Student: A tryptophan sits on a loop of this HEPN domain-containing protein from Planctomycetota, at the site facing a 77-residue minibinder.
The target is: MNIRPEQHKLVKQWTEKAEEDFRTAGYLLVLKEDWPLNPVCFHSQQCVEKYIKALLVYCSIQFPKSHDVVELLNLVPENYRPDLSIYDLATINRFAVETRYPGEWEIVTRQEAEESTRIAGEVCQKIRQLLDKDVLDR
The starting binder is: MSYEKVLKLLEELYEETGSEIFKIAVKLFKKDPDGDLTEEERREFIKEQVDPDDDDYEEIVEDALFTFSFFKSALNQ

Predicted structure:
Amino acid sequence: MNIRPEQHKLVKQWTEKAEEDFRTAGYLLVLKEDWPLNPVCFHSQQCVEKYIKALLVYCSIQFPKSHDVVELLNLVPENYRPDLSIYDLATINRFAVETRYPGEWEIVTRQEAEESTRIAGEVCQKIRQLLDKDVLDR
Amino acid sequence: MSYEKVLKLLEELYEETGSEIFKIAVKLFKKDPDGDLTEEERREFIKEQVDPDDDDYEEIVEDALFTFSFFKSALNQ
Repeated sequence: MNIRPEQHKLVKQWTEKAEEDFRTAGYLLVLKEDWPLNPVCFHSQQCVEKYIKALLVYCSIQFPKSHDVVELLNLVPENYRPDLSIYDLATINRFAVETRYPGEWEIVTRQEAEESTRIAGEVCQKIRQLLDKDVLDR
Repeated sequence: MSYEKVLKLLEELYEETGSEIFKIAVKLFKKDPDGDLTEEERREFIKEQVDPDDDDYEEIVEDALFTFSFFKSALNQ
């Protein structure tokens, strides 16, 4: 797919911000202190959301202000849609709302945090494979 | 969790990730160490730290506010 220079720049910006979230989740996950693990899941969800938004920009698809990664993925044209597990997306989607609003936060287990980062890593890998070397490797 | 420990973690997150959200959160903690500002006053302070021409200006403002609120609640634990 040929994209305009300004789209190319915007796709890189979205993926760079998603990678910031991925690094944040990874850093918080391996802390040895008794931090709540909610931010690991929040940043994992943000990584997924931003990678899907990068893909939507790459496809020239406008998208709503939404944190629902299933809704966003459904906007991606079929021939560019990554093969992601519906169960994984539902898992990460759980953190789109609850972790954003204090007072509604639930206890997050280490297993849930580890699963969230695994999902984010898989999404990063699969979407980068779709975005072509010309957008990301240059 | 102590104020100094929260600030140190936020500074480490900025260094490790490059995300301005954590730098802004540190500034807000230093501006309002006792938590006396209202949410709207905090939002206005955060807006002063963000380039309004940034494509995701509103998202940065909301994420910084969320980050502050999360780590502020950790101080009581």
What surrounds that tryptophan?

Tutor: That is the target's W35. The site also includes nonpolar L28, L31, P36, F42 and W105, and charged K17, D21, K65 and R100. Every structure and binding effect here comes from a computer model, not a measurement. Each mutant carries substitutions in the binder and is compared with the parent, the best design so far.

Student: Binder A74 only grazes target W35. If A74->G were built, would it outbind the parent?

Tutor: Probably not; they are predicted to be even, so the parent stays. Glycine makes no steady contact, but the methyl group apparently offered little to lose.

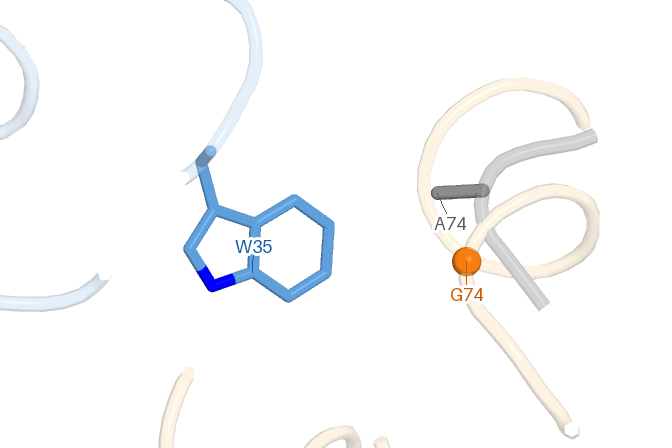
A74->G beside target W35, with the old side chain gray, the new one orange and target residues blue. Each close-up shows one of several predicted models, with close polar atoms joined by dashes; some don't hold up in repeat predictions, and the text doesn't count them.

Student: Now T17->E, F22->T and Q77->L. T17 has a backbone hydrogen bond to target R23 and packs against R23 and T24. F22 also meets T24, and Q77 brushes P36. Verdict?

Tutor: Strongly detrimental in the prediction, with no reliable bound arrangement. Disturbing the packing around target T24 could be responsible, but the substitutions cannot be separated.

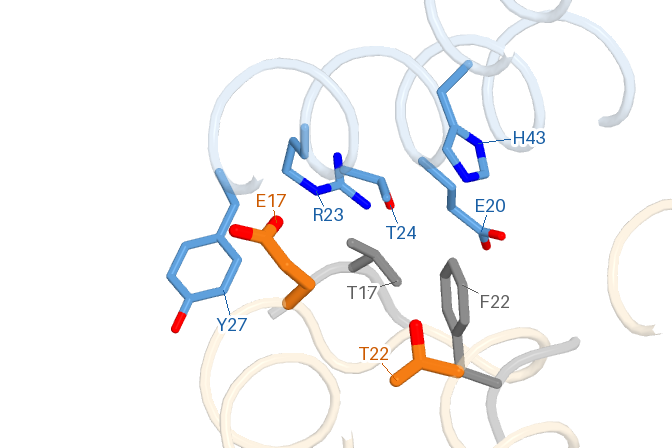
T17->E and F22->T with target R23, T24, Y27 and H43.

Student: D63, in the binder's fourth helix, forms a salt bridge with target R100. Where does D63->I land?

Tutor: On par in the model, and it is not kept. Isoleucine gives up the bridge and rests on target F42, so nonpolar contact may compensate for the lost charge pair.

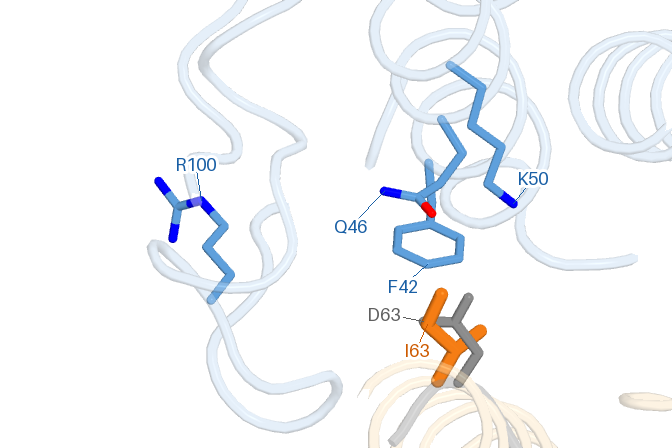
D63->I with target F42, Q46, K50 and R100.

Student: E12, in the first helix, hydrogen-bonds to target Y27. Would E12->Q beat the parent?

Tutor: Probably not; the prediction is a tie, leaving the parent unchanged. Glutamine keeps the bond and lies against the ring, suggesting the charge is dispensable.

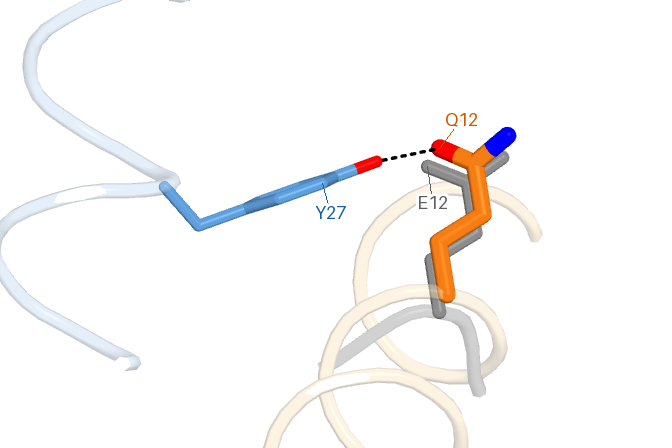
E12->Q beside target Y27.

Student: Binder loop residue S19 touches target E20. Your verdict on S19->H?

Tutor: Beneficial, by prediction, and it becomes the parent. Histidine still touches E20 but also packs against target D21 and hydrogen-bonds to it. Its longer reach and ring NH probably suit this acidic patch.

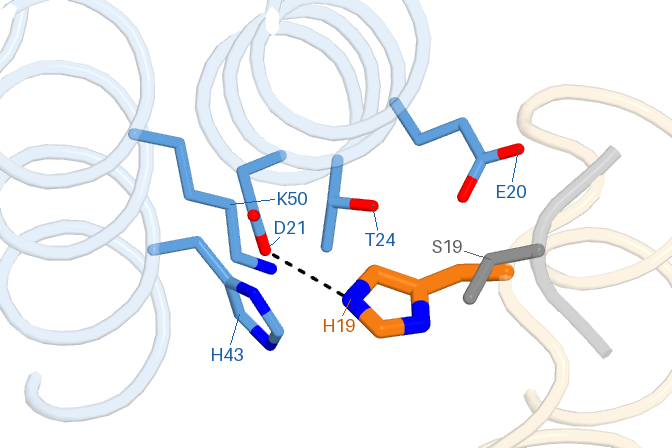
S19->H with target E20, D21, T24 and H43.

Student: Take H19->Y, F22->N and F66->H. H19 holds those acids, F22 contacts target T24 and H43, and F66 lies against F42, T99, R100 and W105. Where does this mutant fall?

Tutor: Far below the parent in the model, which cannot place it with confidence. Both phenylalanines turn polar and the histidine is gone; any of these could matter.

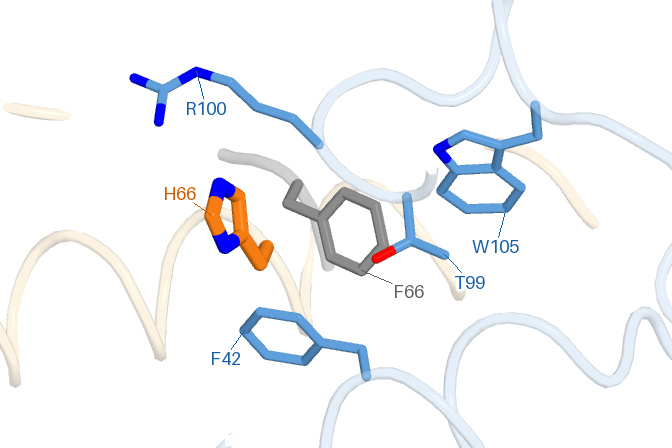
F66->H with target F42, T99, R100 and W105.

Student: F70, in the fourth helix, nestles against target P36, N38, P39 and W105. Would F70->L bind better?

Tutor: Probably not; it is expected to fall short. Leucine keeps W105 and meets F42, but loses P36, N38 and P39. A broad, flat ring seems to fill this spot better.

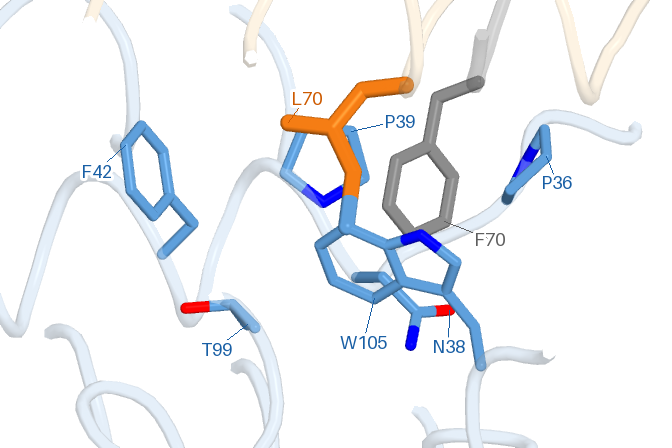
F70->L with target P36, N38, P39, F42 and W105.

Student: Binder E59 makes only glancing contact with target H67. Verdict on E59->R?

Tutor: Predicted to be severely detrimental, with no dependable docking. Target K65 and R100 are nearby, so a long, positive side chain may be repelled or crowded. Even a lightly touching position can restrict what fits.

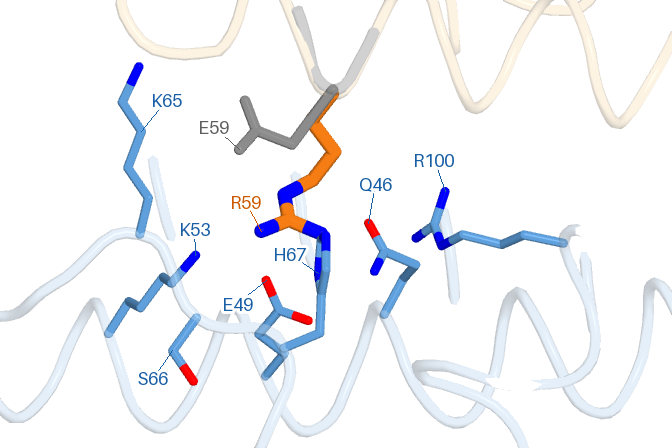
E59->R laid onto the parent's pose, with target E49, K65, H67 and R100.

Student: V6, in the first helix, leans on target W35. Where does V6->I come out?

Tutor: Level in the prediction, and it is not adopted. Isoleucine has no lasting target contact, which suggests this touch on W35 is a minor one.

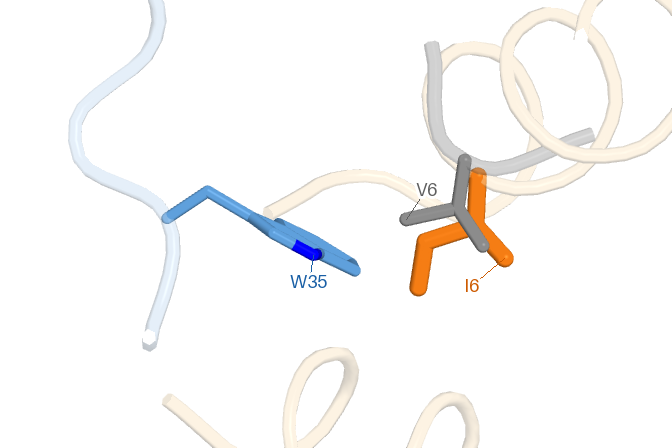
V6->I beside target W35.

Student: Consider T17->Y, E59->R and F71->M. T17 sits on target R23 and T24, E59 is near H67, and F71 contacts W35. Would that surpass the parent?

Tutor: Probably not; it is predicted to fall far short, without a credible complex. E59->R does that alone, so we learn little about the other substitutions.

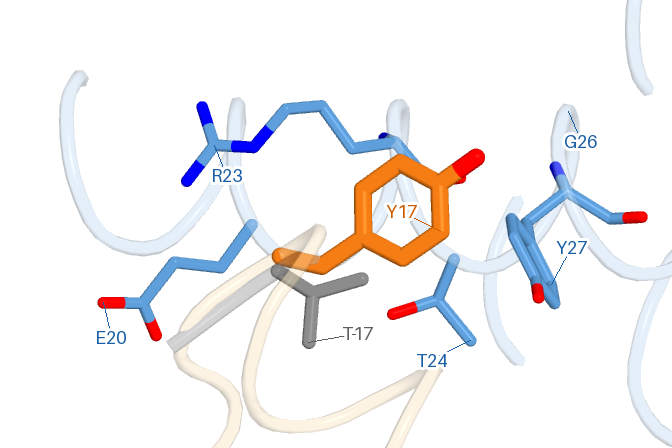
T17->Y laid onto the parent's pose, with target R23, T24 and Y27.

Student: What about L9->I, E16->I and F70->M? L9 contacts target L31 and W35. E16 touches Y27 and has a backbone hydrogen bond to R23, and F70 spans P36, N38, P39 and W105.

Tutor: Detrimental, as modelled. I9 keeps its partners, I16 keeps Y27 but loses the R23 bond, and M70 loses P36. Binder H19 also lets go of target D21. Several small losses may add up.

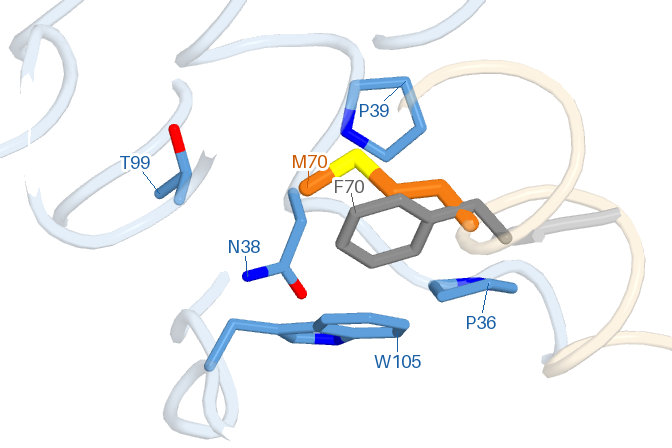
F70->M with target P36, N38, P39 and W105.

Student: T17->R, E59->N and F70->R alter the residues facing target R23 and T24, H67, and the proline patch, respectively. Where does that land?

Tutor: Far lower in the prediction, with no convincing bound position. Arginine could be repelled by target R23 or ill suited to the largely nonpolar patch, though neither effect is isolated.

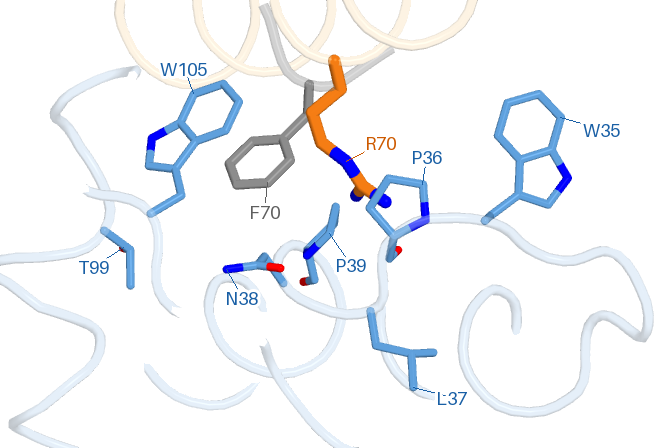
F70->R laid onto the parent's pose, with target W35, P36, P39 and W105.

Student: Next are E59->Y, F66->E and F70->L. E59 skims target H67, while the phenylalanines cover the surface around F42, P39 and W105. Would this mutant win?

Tutor: Probably not; its predicted binding is weaker. Y59 settles against target H67 and V97, but E66 and L70 hardly reach the target, and binder D63 loses its bridge to R100. The missing rings are the likely cost, given that F70->L alone also falls short.

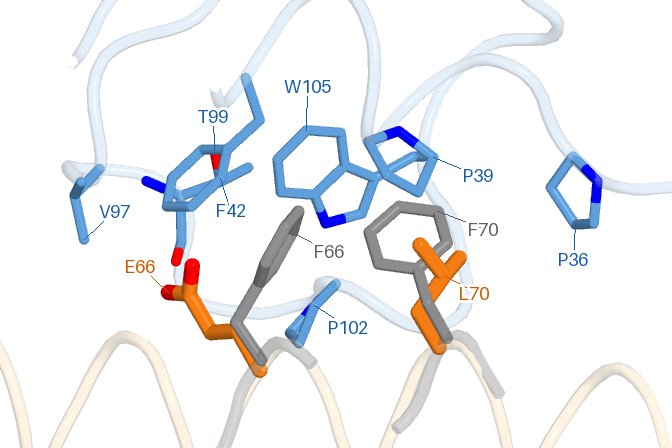
F66->E and F70->L with target P36, P39, F42 and W105.

Student: Binder L9 lies against target L31 and W35. Verdict on L9->S?

Tutor: Heavily detrimental in the model, and the binding arrangement becomes uncertain. Small, polar serine presumably leaves this greasy surface uncovered, whereas isoleucine in the earlier mutant keeps both contacts.

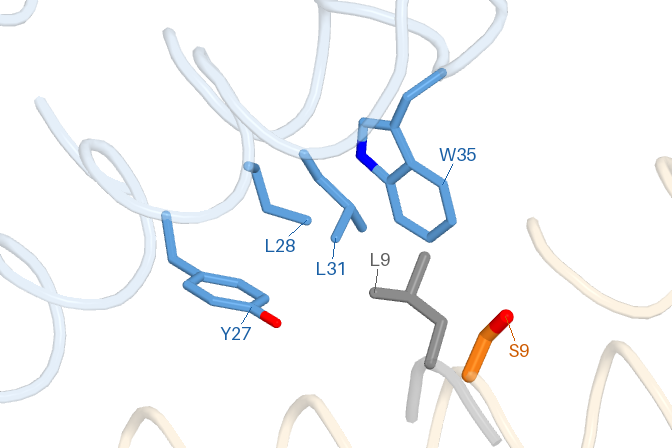
L9->S with target Y27, L28, L31 and W35.

Student: M1, at the binder's tip, has no steady target contact in this parent. Where does M1->P rank?

Tutor: Above it, by prediction, making this the new parent. Proline packs against target W35. Its rigid ring may sit on the indole more steadily than a flexible methionine.

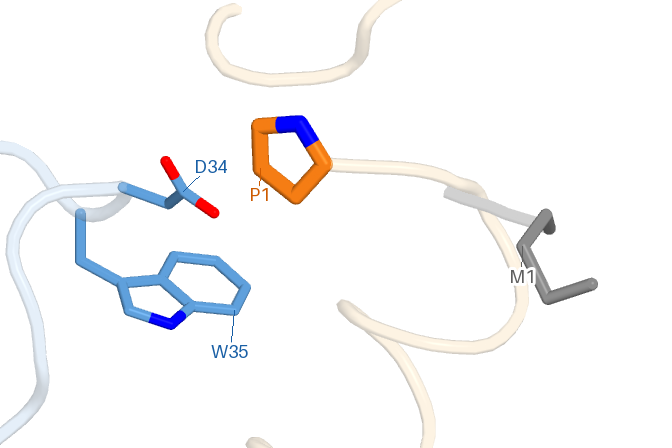
M1->P with target D34 and W35, the old binder laid onto the new pose.

Student: S73, late in the fourth helix, just brushes target W105. Would S73->E improve binding?

Tutor: Probably not; the model has them even, so the parent stands. Glutamate does lie against W105, but that added contact evidently brings little.

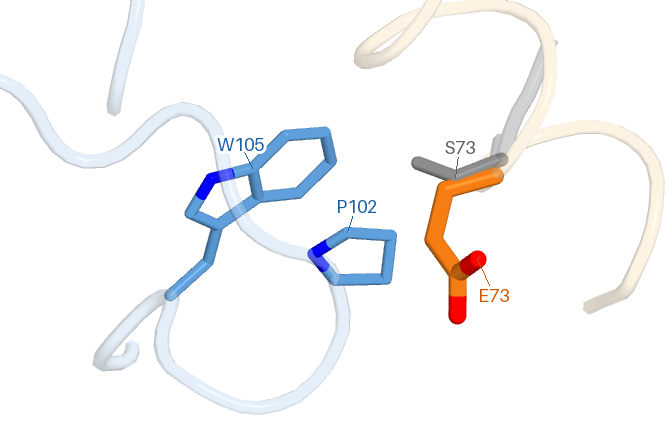
S73->E with target P102 and W105.

Student: And Y14->E, S73->E and A74->I together? S73 grazes target W105, and neither Y14 nor A74 has a steady contact. Verdict?

Tutor: Predicted to be beneficial, and all three pass into the parent. E73 meets W105, I74 packs against target W35 and P36, and binder E59 gains a hydrogen bond to H67. Since S73->E is neutral alone, I74's nonpolar bulk is a plausible contributor, but E14 could act indirectly despite making no steady contact.

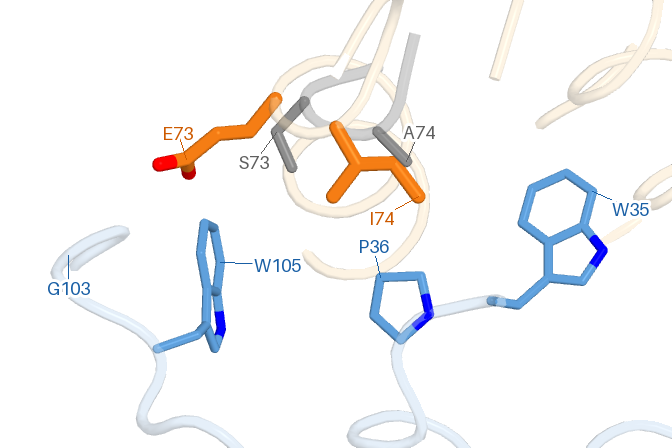
S73->E and A74->I with target W35, P36 and W105.

Student: Binder E58 forms a salt bridge with target K65. Where does E58->D end up?

Tutor: On par in the prediction, so it is not retained. The shorter acid makes the same bridge, suggesting either length will do.

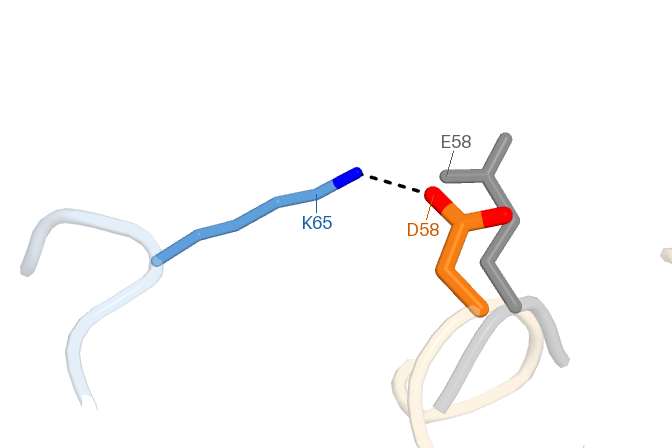
E58->D beside target K65.

Student: Suppose D55->I, E58->D and S69->Q were combined. Loop residue D55 scarcely reaches target L10, E58 pairs with K65, and S69 skims W105. Would that beat the parent?

Tutor: Most likely, yes, according to the model, and it becomes the parent. I55 packs against target Q13, W14 and K17, and binder D56 gains a salt bridge to K50. D58 keeps K65, while Q69 only brushes P102 and W105. Isoleucine covering the tryptophan and the lysine's carbon chain is a reasonable explanation, though it is never tried alone.

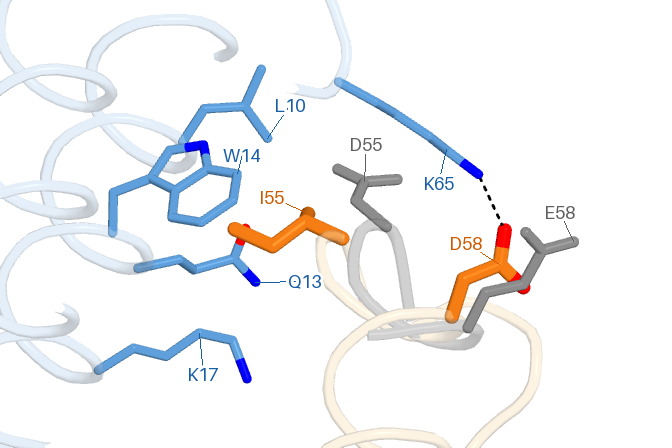
D55->I and E58->D with target Q13, W14, K17 and K65.

Student: Which design is best overall?

Tutor: That last mutant, predicted to bind far better than the start, with a confidently modelled interface. It carries M1->P, Y14->E, S19->H, D55->I, E58->D, S69->Q, S73->E and A74->I.
Its sequence is: PSYEKVLKLLEELEEETGHEIFKIAVKLFKKDPDGDLTEEERREFIKEQVDPDDIDYDEIVEDALFTFQFFKEILNQ

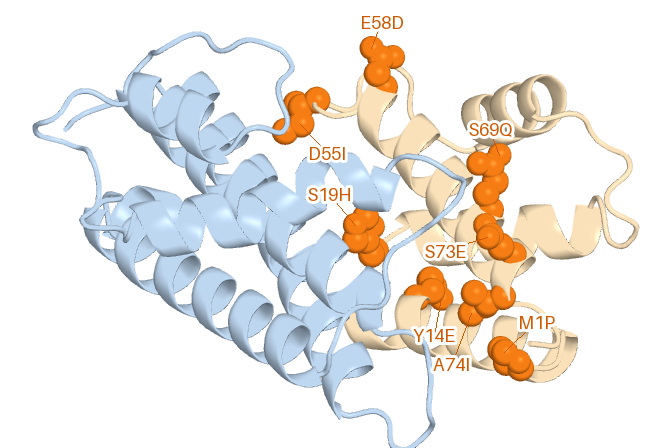
The final complex, with the target pale blue, the binder pale orange and side chains that differ from the start as orange spheres.

Student: So what does this target want from a binder?

Tutor: The predictions favor nonpolar cover around target W35, from binder L9, P1 and F71, and probably I74. They favor phenylalanine at binder position 70, against the target's prolines and W105, and probably at 66, against F42. Binder H19 suits target E20 and D21, and I55 appears to suit W14. Binder T17 and F22 are worth keeping beside target T24, although they change only in combinations.

The polar contacts allow more freedom: glutamate or glutamine at binder position 12, either acid at 58, and aspartate or isoleucine at 63. The predictions argue against serine at 9, arginine at 59 and leucine at 70, and, less conclusively, against polar replacements for the interface phenylalanines.